Mutating an antibody Fv against an archaeal Pleckstrin homology domain protein

The target was a bacterial Pleckstrin homology domain-containing protein from Archaea, possibly a single domain of it: MDMGFFSKNDIRMEEDAFIFKSKYFSYEIPYTDIKDVKLRDDIDLGRMITGTSGALSHYGNFKNDDYGSYDVIFHVTAKLLIVLEFGEEKHVVFNMGNVESTKDFYKKLKGKARLL

The starting binder was this antibody Fv: VH: EVQLQESGPSLVKPSQTLSLTCSVTGDSVTINSLSWIRKFPGNKLEYMGYINRGGTTYYHPSLKSRISITRDTSKNQYYLQLNSVTTEDTATYYCASEKFEVWGAGTTVTVSS VL: DIVLTQSPATLSVTPGDSVSLSCRASQSVIYDLHWYQQKSHESPRLLIKYADDLLSGIPSRFSGSGSGTDFTLSINSVETEDFGMYFCQQTRSKPVTFGGGTKLEIK

Folding the sequences together gives this model.
């Protein structure tokens, strides 16, 4: 009856850092390293370099004109996305599977990063 | 709990420098950045800029050549300087916390000969 | 700069009436739109953040809605303490900008 243990994407806020992990990348980003957090309601993800692209989700390493090389955890079930900029012009793009949880995560993340 | 209070002259002559102080009392260690906003006659609000805890500043592009925002962390005070003022700088000036949830009472500055 | 256009400029009502105040953005701010009240001789008071999040301590007769470019502040059954100026503010793009305001006044 044990369905086994699946490798899962991990998006969460710890006390001092934002955790952003998949089987293709692993980030622990201190809130003090976050330069900007923005909402978008669409994005051209561009070309997948390495990752998984299914009917309901895309995650992995992507390249587009907006962000160059960047990392993604995107659920197609929500039209709302968070773009996080950190370090020296690095980006990650993600959502939480629905609009309301994505909006709630965005607000909390901006608060933790102490951004305007 | 944090409280903000603006202070400075109520009258400044054209071409002079407007200097204002925002004093922070209460639980001031929770302030990450401090913003300055002004309200013109006719109820128009203008965001002027901020300074964050690390000393990084942002200024409204239209004010960038004339504005300076600074702080003294030992006094829990923040400062606004606006150089070369004209009558169009007549306004009520406010300081506010980074989330705009706490505002000072405001101080009205008239620029007049 | 993102321009926020508020309408009407003045709204005259009797206590007990329900009202809606409009804020339109010159380009999408998605949910980064906030509402303030300012009464005579007072500083601005944040009422609603992120289009529809009512701040703690604000009466439940206030509500916000909208996304993108069109936003509404609603007051259900206006009370005498509600008269004053109402401003919207966007924080999506620098510079941060405010709307021109709506004056809510007693009829």

The site comprised the target's K38–R40 strand, the helix carrying K103, Y106 and K107, and the tail formed by R114, L115 and L116. The light chain covered the strand and helix, and the heavy chain met the tail. Binder residues carry H: or L: for heavy or light chain, target residues have no prefix, and numbering is sequential along each chain. All structures and binding effects here were computed, not measured. Each mutant was made from, and compared with, the best design so far, called the incumbent.

H:I31T left predicted affinity about the same. This CDR-H1 position only grazed R114 as either isoleucine or threonine, so there was apparently little to lose. The starting design remained the incumbent.

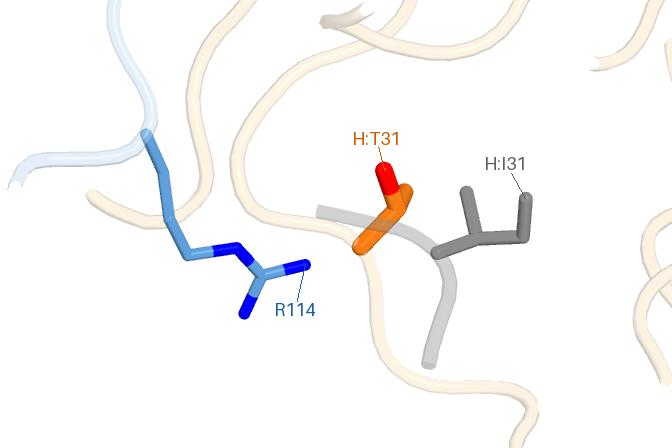
H:I31T beside R114, with the old side chain gray, the new one orange and the target blue. Each close-up shows one of several predicted models, with close polar atoms joined by dashes; the text counts only contacts that most of the models share.

With H:S33L/H:E98D, the binder was expected to bind more tightly, and this mutant became the incumbent. H:S33 had made no consistent contact, whereas leucine rested against L115 and L116, and H:Y47 also reached L116. In CDR-H3, the shorter H:D98 gave up a marginal contact with L116, while H:N32 lost its hydrogen bond to the R114 backbone. Covering the hydrophobic tail plausibly helped, though neither mutation was tested alone.

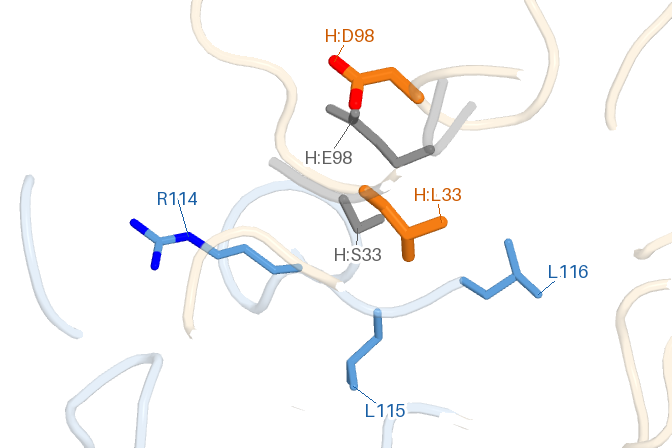
H:S33L/H:E98D near R114, L115 and L116, with the old binder laid onto the new pose.

Next came L:Y31W/L:R92T, and predicted affinity fell sharply. L:Y31 had nestled among L39, L80, V99 and K103, and L:R92 had hydrogen-bonded to the L39 backbone despite lying near the like-charged R40. The mutant could not be placed reliably and was dropped. Tryptophan may have been too bulky, but either mutation could have been responsible.

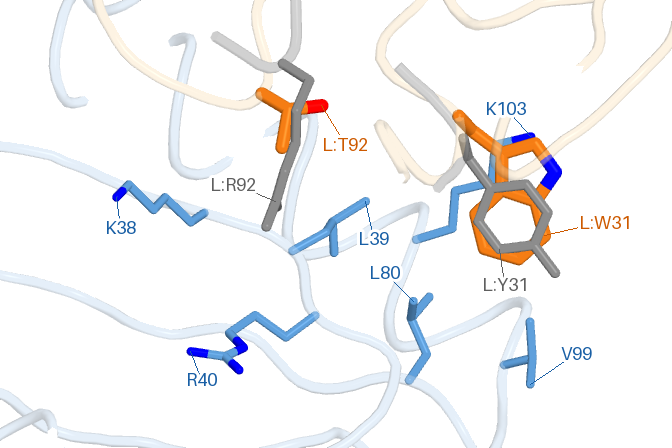
L:Y31W/L:R92T with L39, R40, L80, V99 and K103.

H:I31T/H:K99Q was a predicted improvement for binding, and both mutations were carried forward. H:K99 in CDR-H3 had only brushed G111 and L115, but glutamine hydrogen-bonded to the L115 backbone. Neither H:I31 nor H:T31 held a contact here. Since H:I31T alone had been neutral in the starting design, glutamine was the likelier cause, perhaps also because it removed a positive charge beside a basic surface.

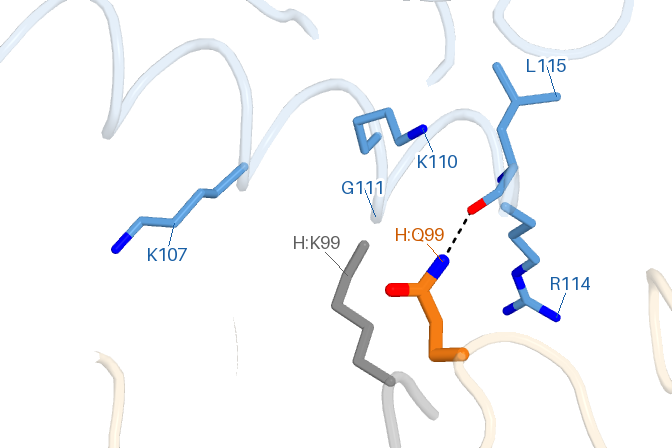
H:K99Q with K110, G111, R114 and L115.

Following H:D98F/L:D32A, the modelled complex was far less stable, and the incumbent stayed. H:D98 had been at the fringe of R114, while L:D32 in CDR-L1 had lain against Y106 and hydrogen-bonded to it. Alanine's side chain cannot make that bond, but without a trustworthy structure the two mutations' effects remained unclear.

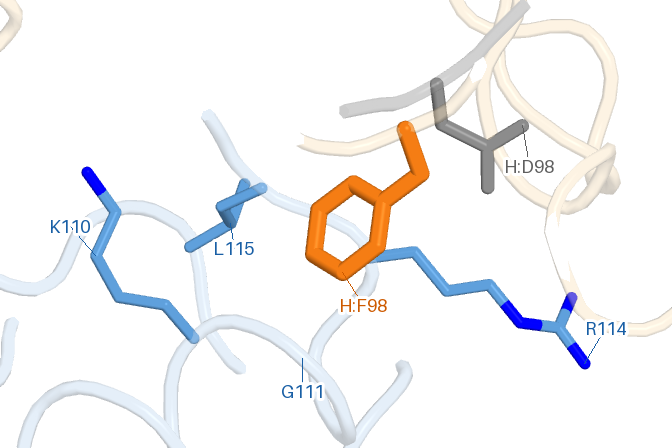
H:D98F with K110, G111, R114 and L115.

L:I30E sent computed affinity steeply down and was discarded. The isoleucine had lain across L39, R40 and D41, and no dependable binding mode emerged for glutamate. Although R40 might seem an inviting partner, burying a carboxylate near L39 and the acidic D41 probably cost more than it returned.

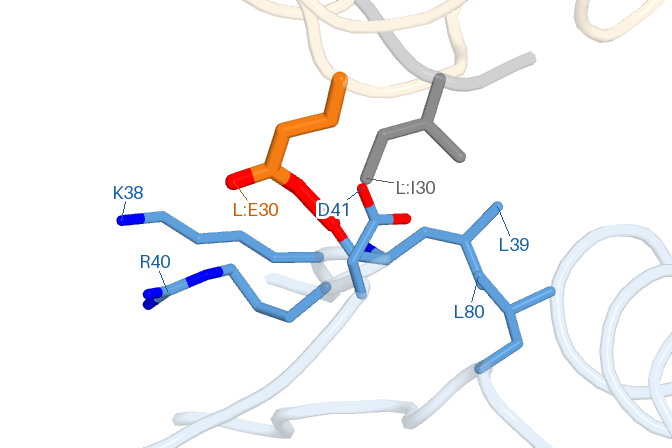
L:I30E with L39, R40, D41 and L80.

H:N32M gave improved predicted affinity and became part of the incumbent. Methionine itself only skimmed R114, where asparagine had made closer contact. The gains lay elsewhere: H:D27 formed a salt bridge with R114, H:T31 hydrogen-bonded to it, and H:R53 met the target's T32. The benefit therefore seemed indirect, perhaps through a resettling of CDR-H1.

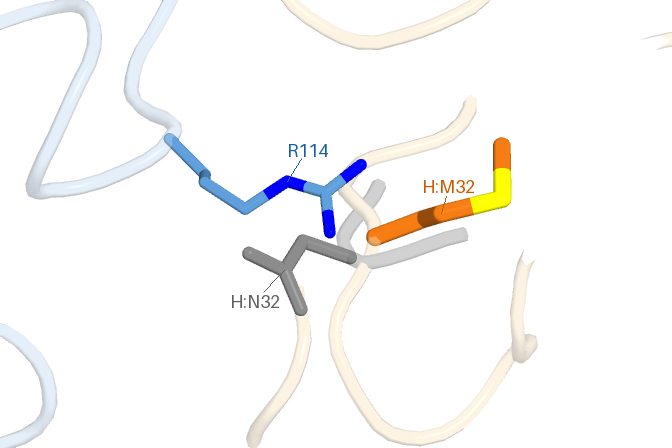
H:N32M beside R114.

With L:D32Y, the binder was expected to bind far less tightly, and the mutant was set aside. It replaced the aspartate bonded to Y106 and yielded no reliable structure. Tyrosine can also hydrogen-bond, so the result suggested a need for aspartate's particular size, geometry or charge.

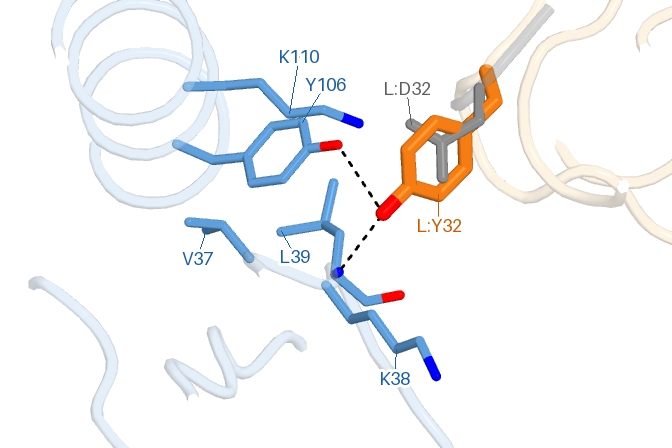
L:D32Y with K38, L39, Y106 and K110.

For L:D52F/L:R92T, predicted affinity worsened, and neither mutation was kept. Phenylalanine in CDR-L2 traded a salt bridge with K103 for a glancing touch. Threonine in CDR-L3 lost the hydrogen bond to the L39 backbone. L:Y31 also slipped off L39, and H:R53 off A113 and R114, although H:M32 moved against R114. Either lost polar interaction could have contributed.

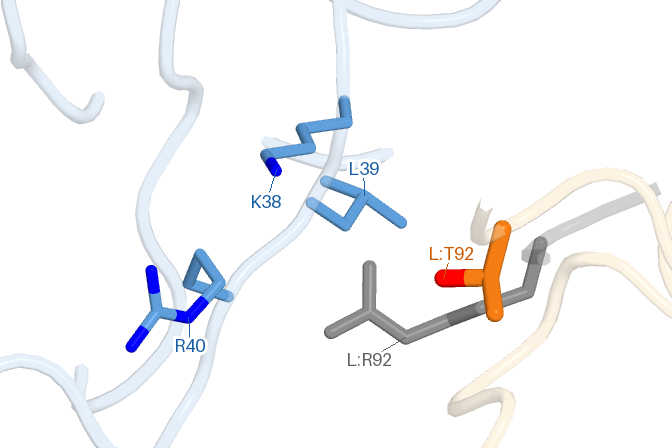
L:R92T with K38, L39 and R40.

H:Y50F/H:R53W was predicted to be neutral for binding and was not adopted. Phenylalanine in CDR-H2 still covered L116, suggesting that the hydroxyl was dispensable. Tryptophan kept contact with T32 but lost both the packing against R114 and the hydrogen bond to the A113 backbone. Relief of charge repulsion with R114 may have offset those losses.

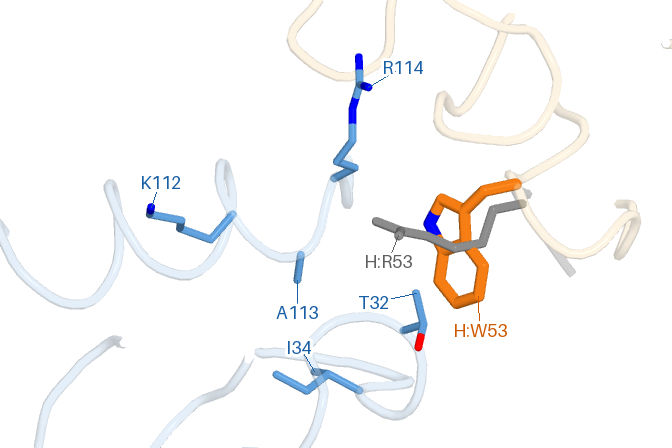
H:R53W with the target's T32, A113 and R114.

Following H:S35K/L:R92K, the complex was computed to be less stable, so the incumbent stood. H:K35 pressed against L116, which serine had hardly reached, and L:V96 joined it, but H:Y50 lost its hold there. H:R53 left R114 and bonded to the target's backbone at Y31 and T32. L:K92 preserved arginine's charge but not its bond to L39. The new contacts apparently did not repay those lost.

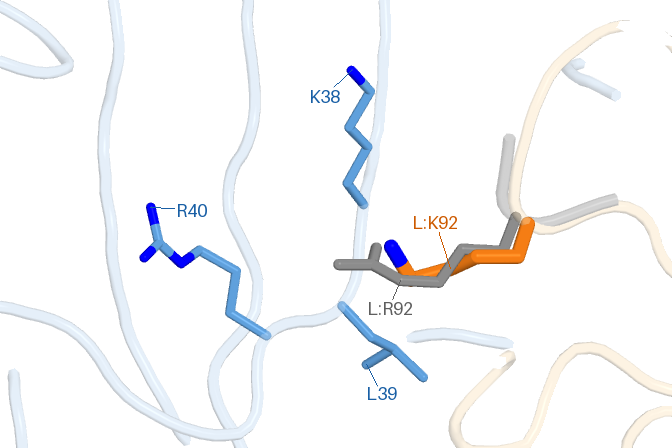
L:R92K with K38, L39 and R40.

L:Y50F left computed affinity roughly flat and was not retained. The CDR-L2 ring still lay on Y106 and K107 and now reached K110, but its backbone no longer bonded to K103. H:M32 gained contact with R114 as L:Y31 lost V99. These exchanges seemed to balance.

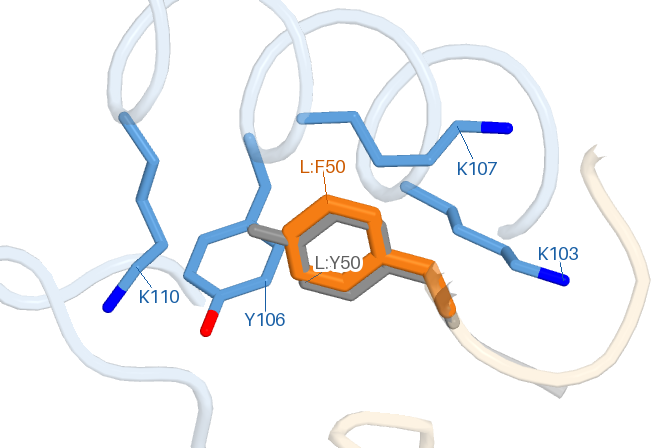
L:Y50F with K103, Y106, K107 and K110.

L:Y50I/L:R92Y roughly conserved predicted affinity, leaving the incumbent unchanged. Isoleucine lacked the bond to K103 but still covered Y106 and K107, so a ring appeared unnecessary there. L:Y92 gave up the bond to L39, leaning instead on K38 and bonding to it through its own backbone. This alternative grip on the strand may have compensated, along with H:Y47 meeting L116.

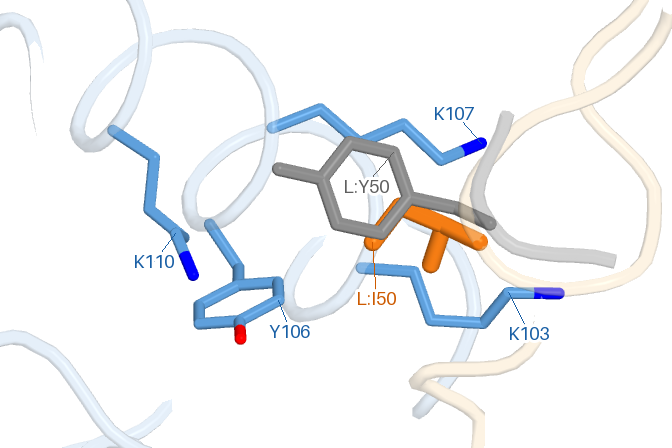
L:Y50I with K103, Y106, K107 and K110.

With L:Y31F, the binder was expected to bind about as tightly, and tyrosine stayed. Phenylalanine held L80 and K103 but let go of L39 and V99, while L:D53 lost its packing against K107. The ring probably supplied most of what this position offered.

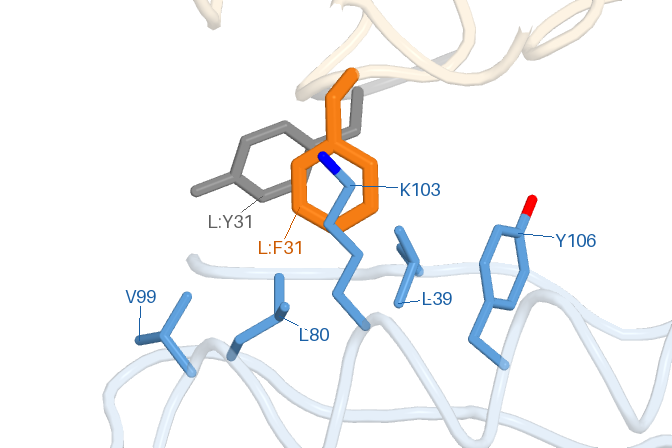
L:Y31F with L39, L80, V99 and K103.

For H:D27M/L:D53S, predicted affinity was maintained, and the incumbent was kept. Methionine lay along R114 in place of a salt bridge, and serine replaced the salt bridge to K107 with a hydrogen bond. H:T31 lost its bond to R114, while H:R53 gained one to the target's Y31 backbone. These charge pairs appeared replaceable, perhaps because water competes well for surface charges.

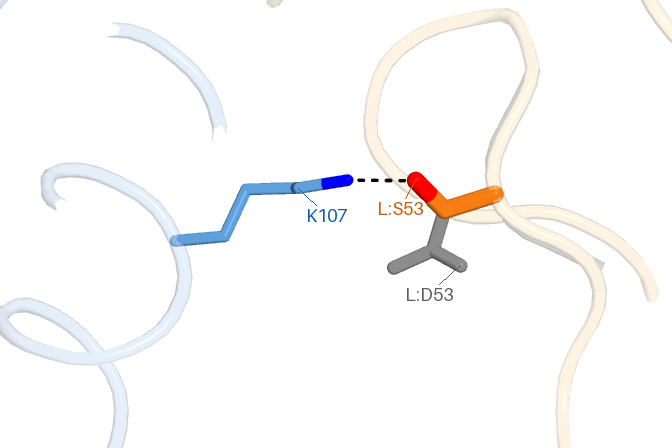
L:D53S beside K107.

H:T31N/L:D32S was a large predicted setback for binding and was rejected. H:N31 still bonded to R114, through its own backbone, but L:S32 scarcely reached Y106 and made no hydrogen bond to it. L:I30 also lost D41, and L:Y50 its bond to K103. Together with the earlier L:D32 mutants, this pointed toward the loss of aspartate, without clearing H:T31N.

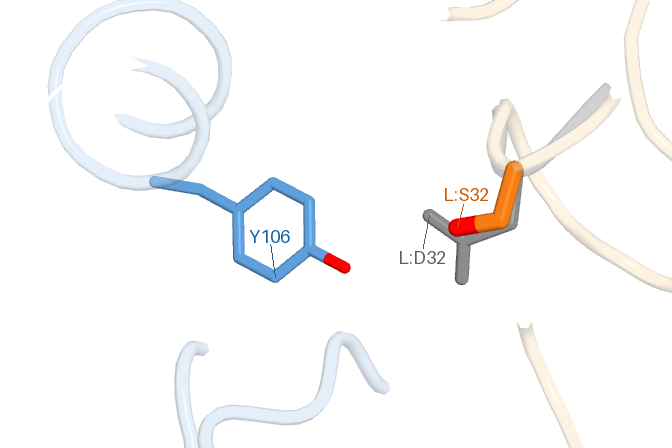
L:D32S beside Y106.

The best design overall carried H:I31T/H:N32M/H:S33L/H:E98D/H:K99Q and an unchanged light chain. It was predicted to bind far better than the start, with a confidently modelled interface in which H:D98 also formed a salt bridge with R114.

Its sequence was: VH: EVQLQESGPSLVKPSQTLSLTCSVTGDSVTTMLLSWIRKFPGNKLEYMGYINRGGTTYYHPSLKSRISITRDTSKNQYYLQLNSVTTEDTATYYCASDQFEVWGAGTTVTVSS VL: DIVLTQSPATLSVTPGDSVSLSCRASQSVIYDLHWYQQKSHESPRLLIKYADDLLSGIPSRFSGSGSGTDFTLSINSVETEDFGMYFCQQTRSKPVTFGGGTKLEIK

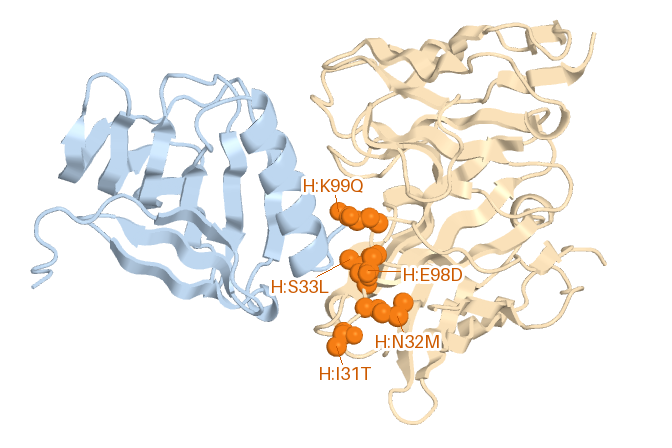
The whole final complex, with the target pale blue, the binder pale orange and side chains that differ from the start as orange spheres.

At the target's tail, the predictions favored hydrophobic cover for L116 from H:L33, H:Y50 and H:F100, and a neutral amide at H:Q99 for the L115 backbone. They also favored polar or acidic partners around R114, apparently helped indirectly by H:M32. On the strand and helix, they favored a hydrophobic side chain at L:I30, a tyrosine-sized ring at L:Y31, and aspartate at L:D32 facing Y106. Less certainly, they favored keeping L:D52 paired with K103 and some hold on the strand from L:R92.

There was latitude at L:Y50 and, in paired mutants, at H:D27, H:Y50, H:R53 and L:D53. The predictions argued most clearly against glutamate at L:I30 and against replacing L:D32. Tryptophan at L:Y31, phenylalanine at L:D52, lysine at H:S35, and threonine or lysine at L:R92 were also suspect, though each was seen only alongside another mutation.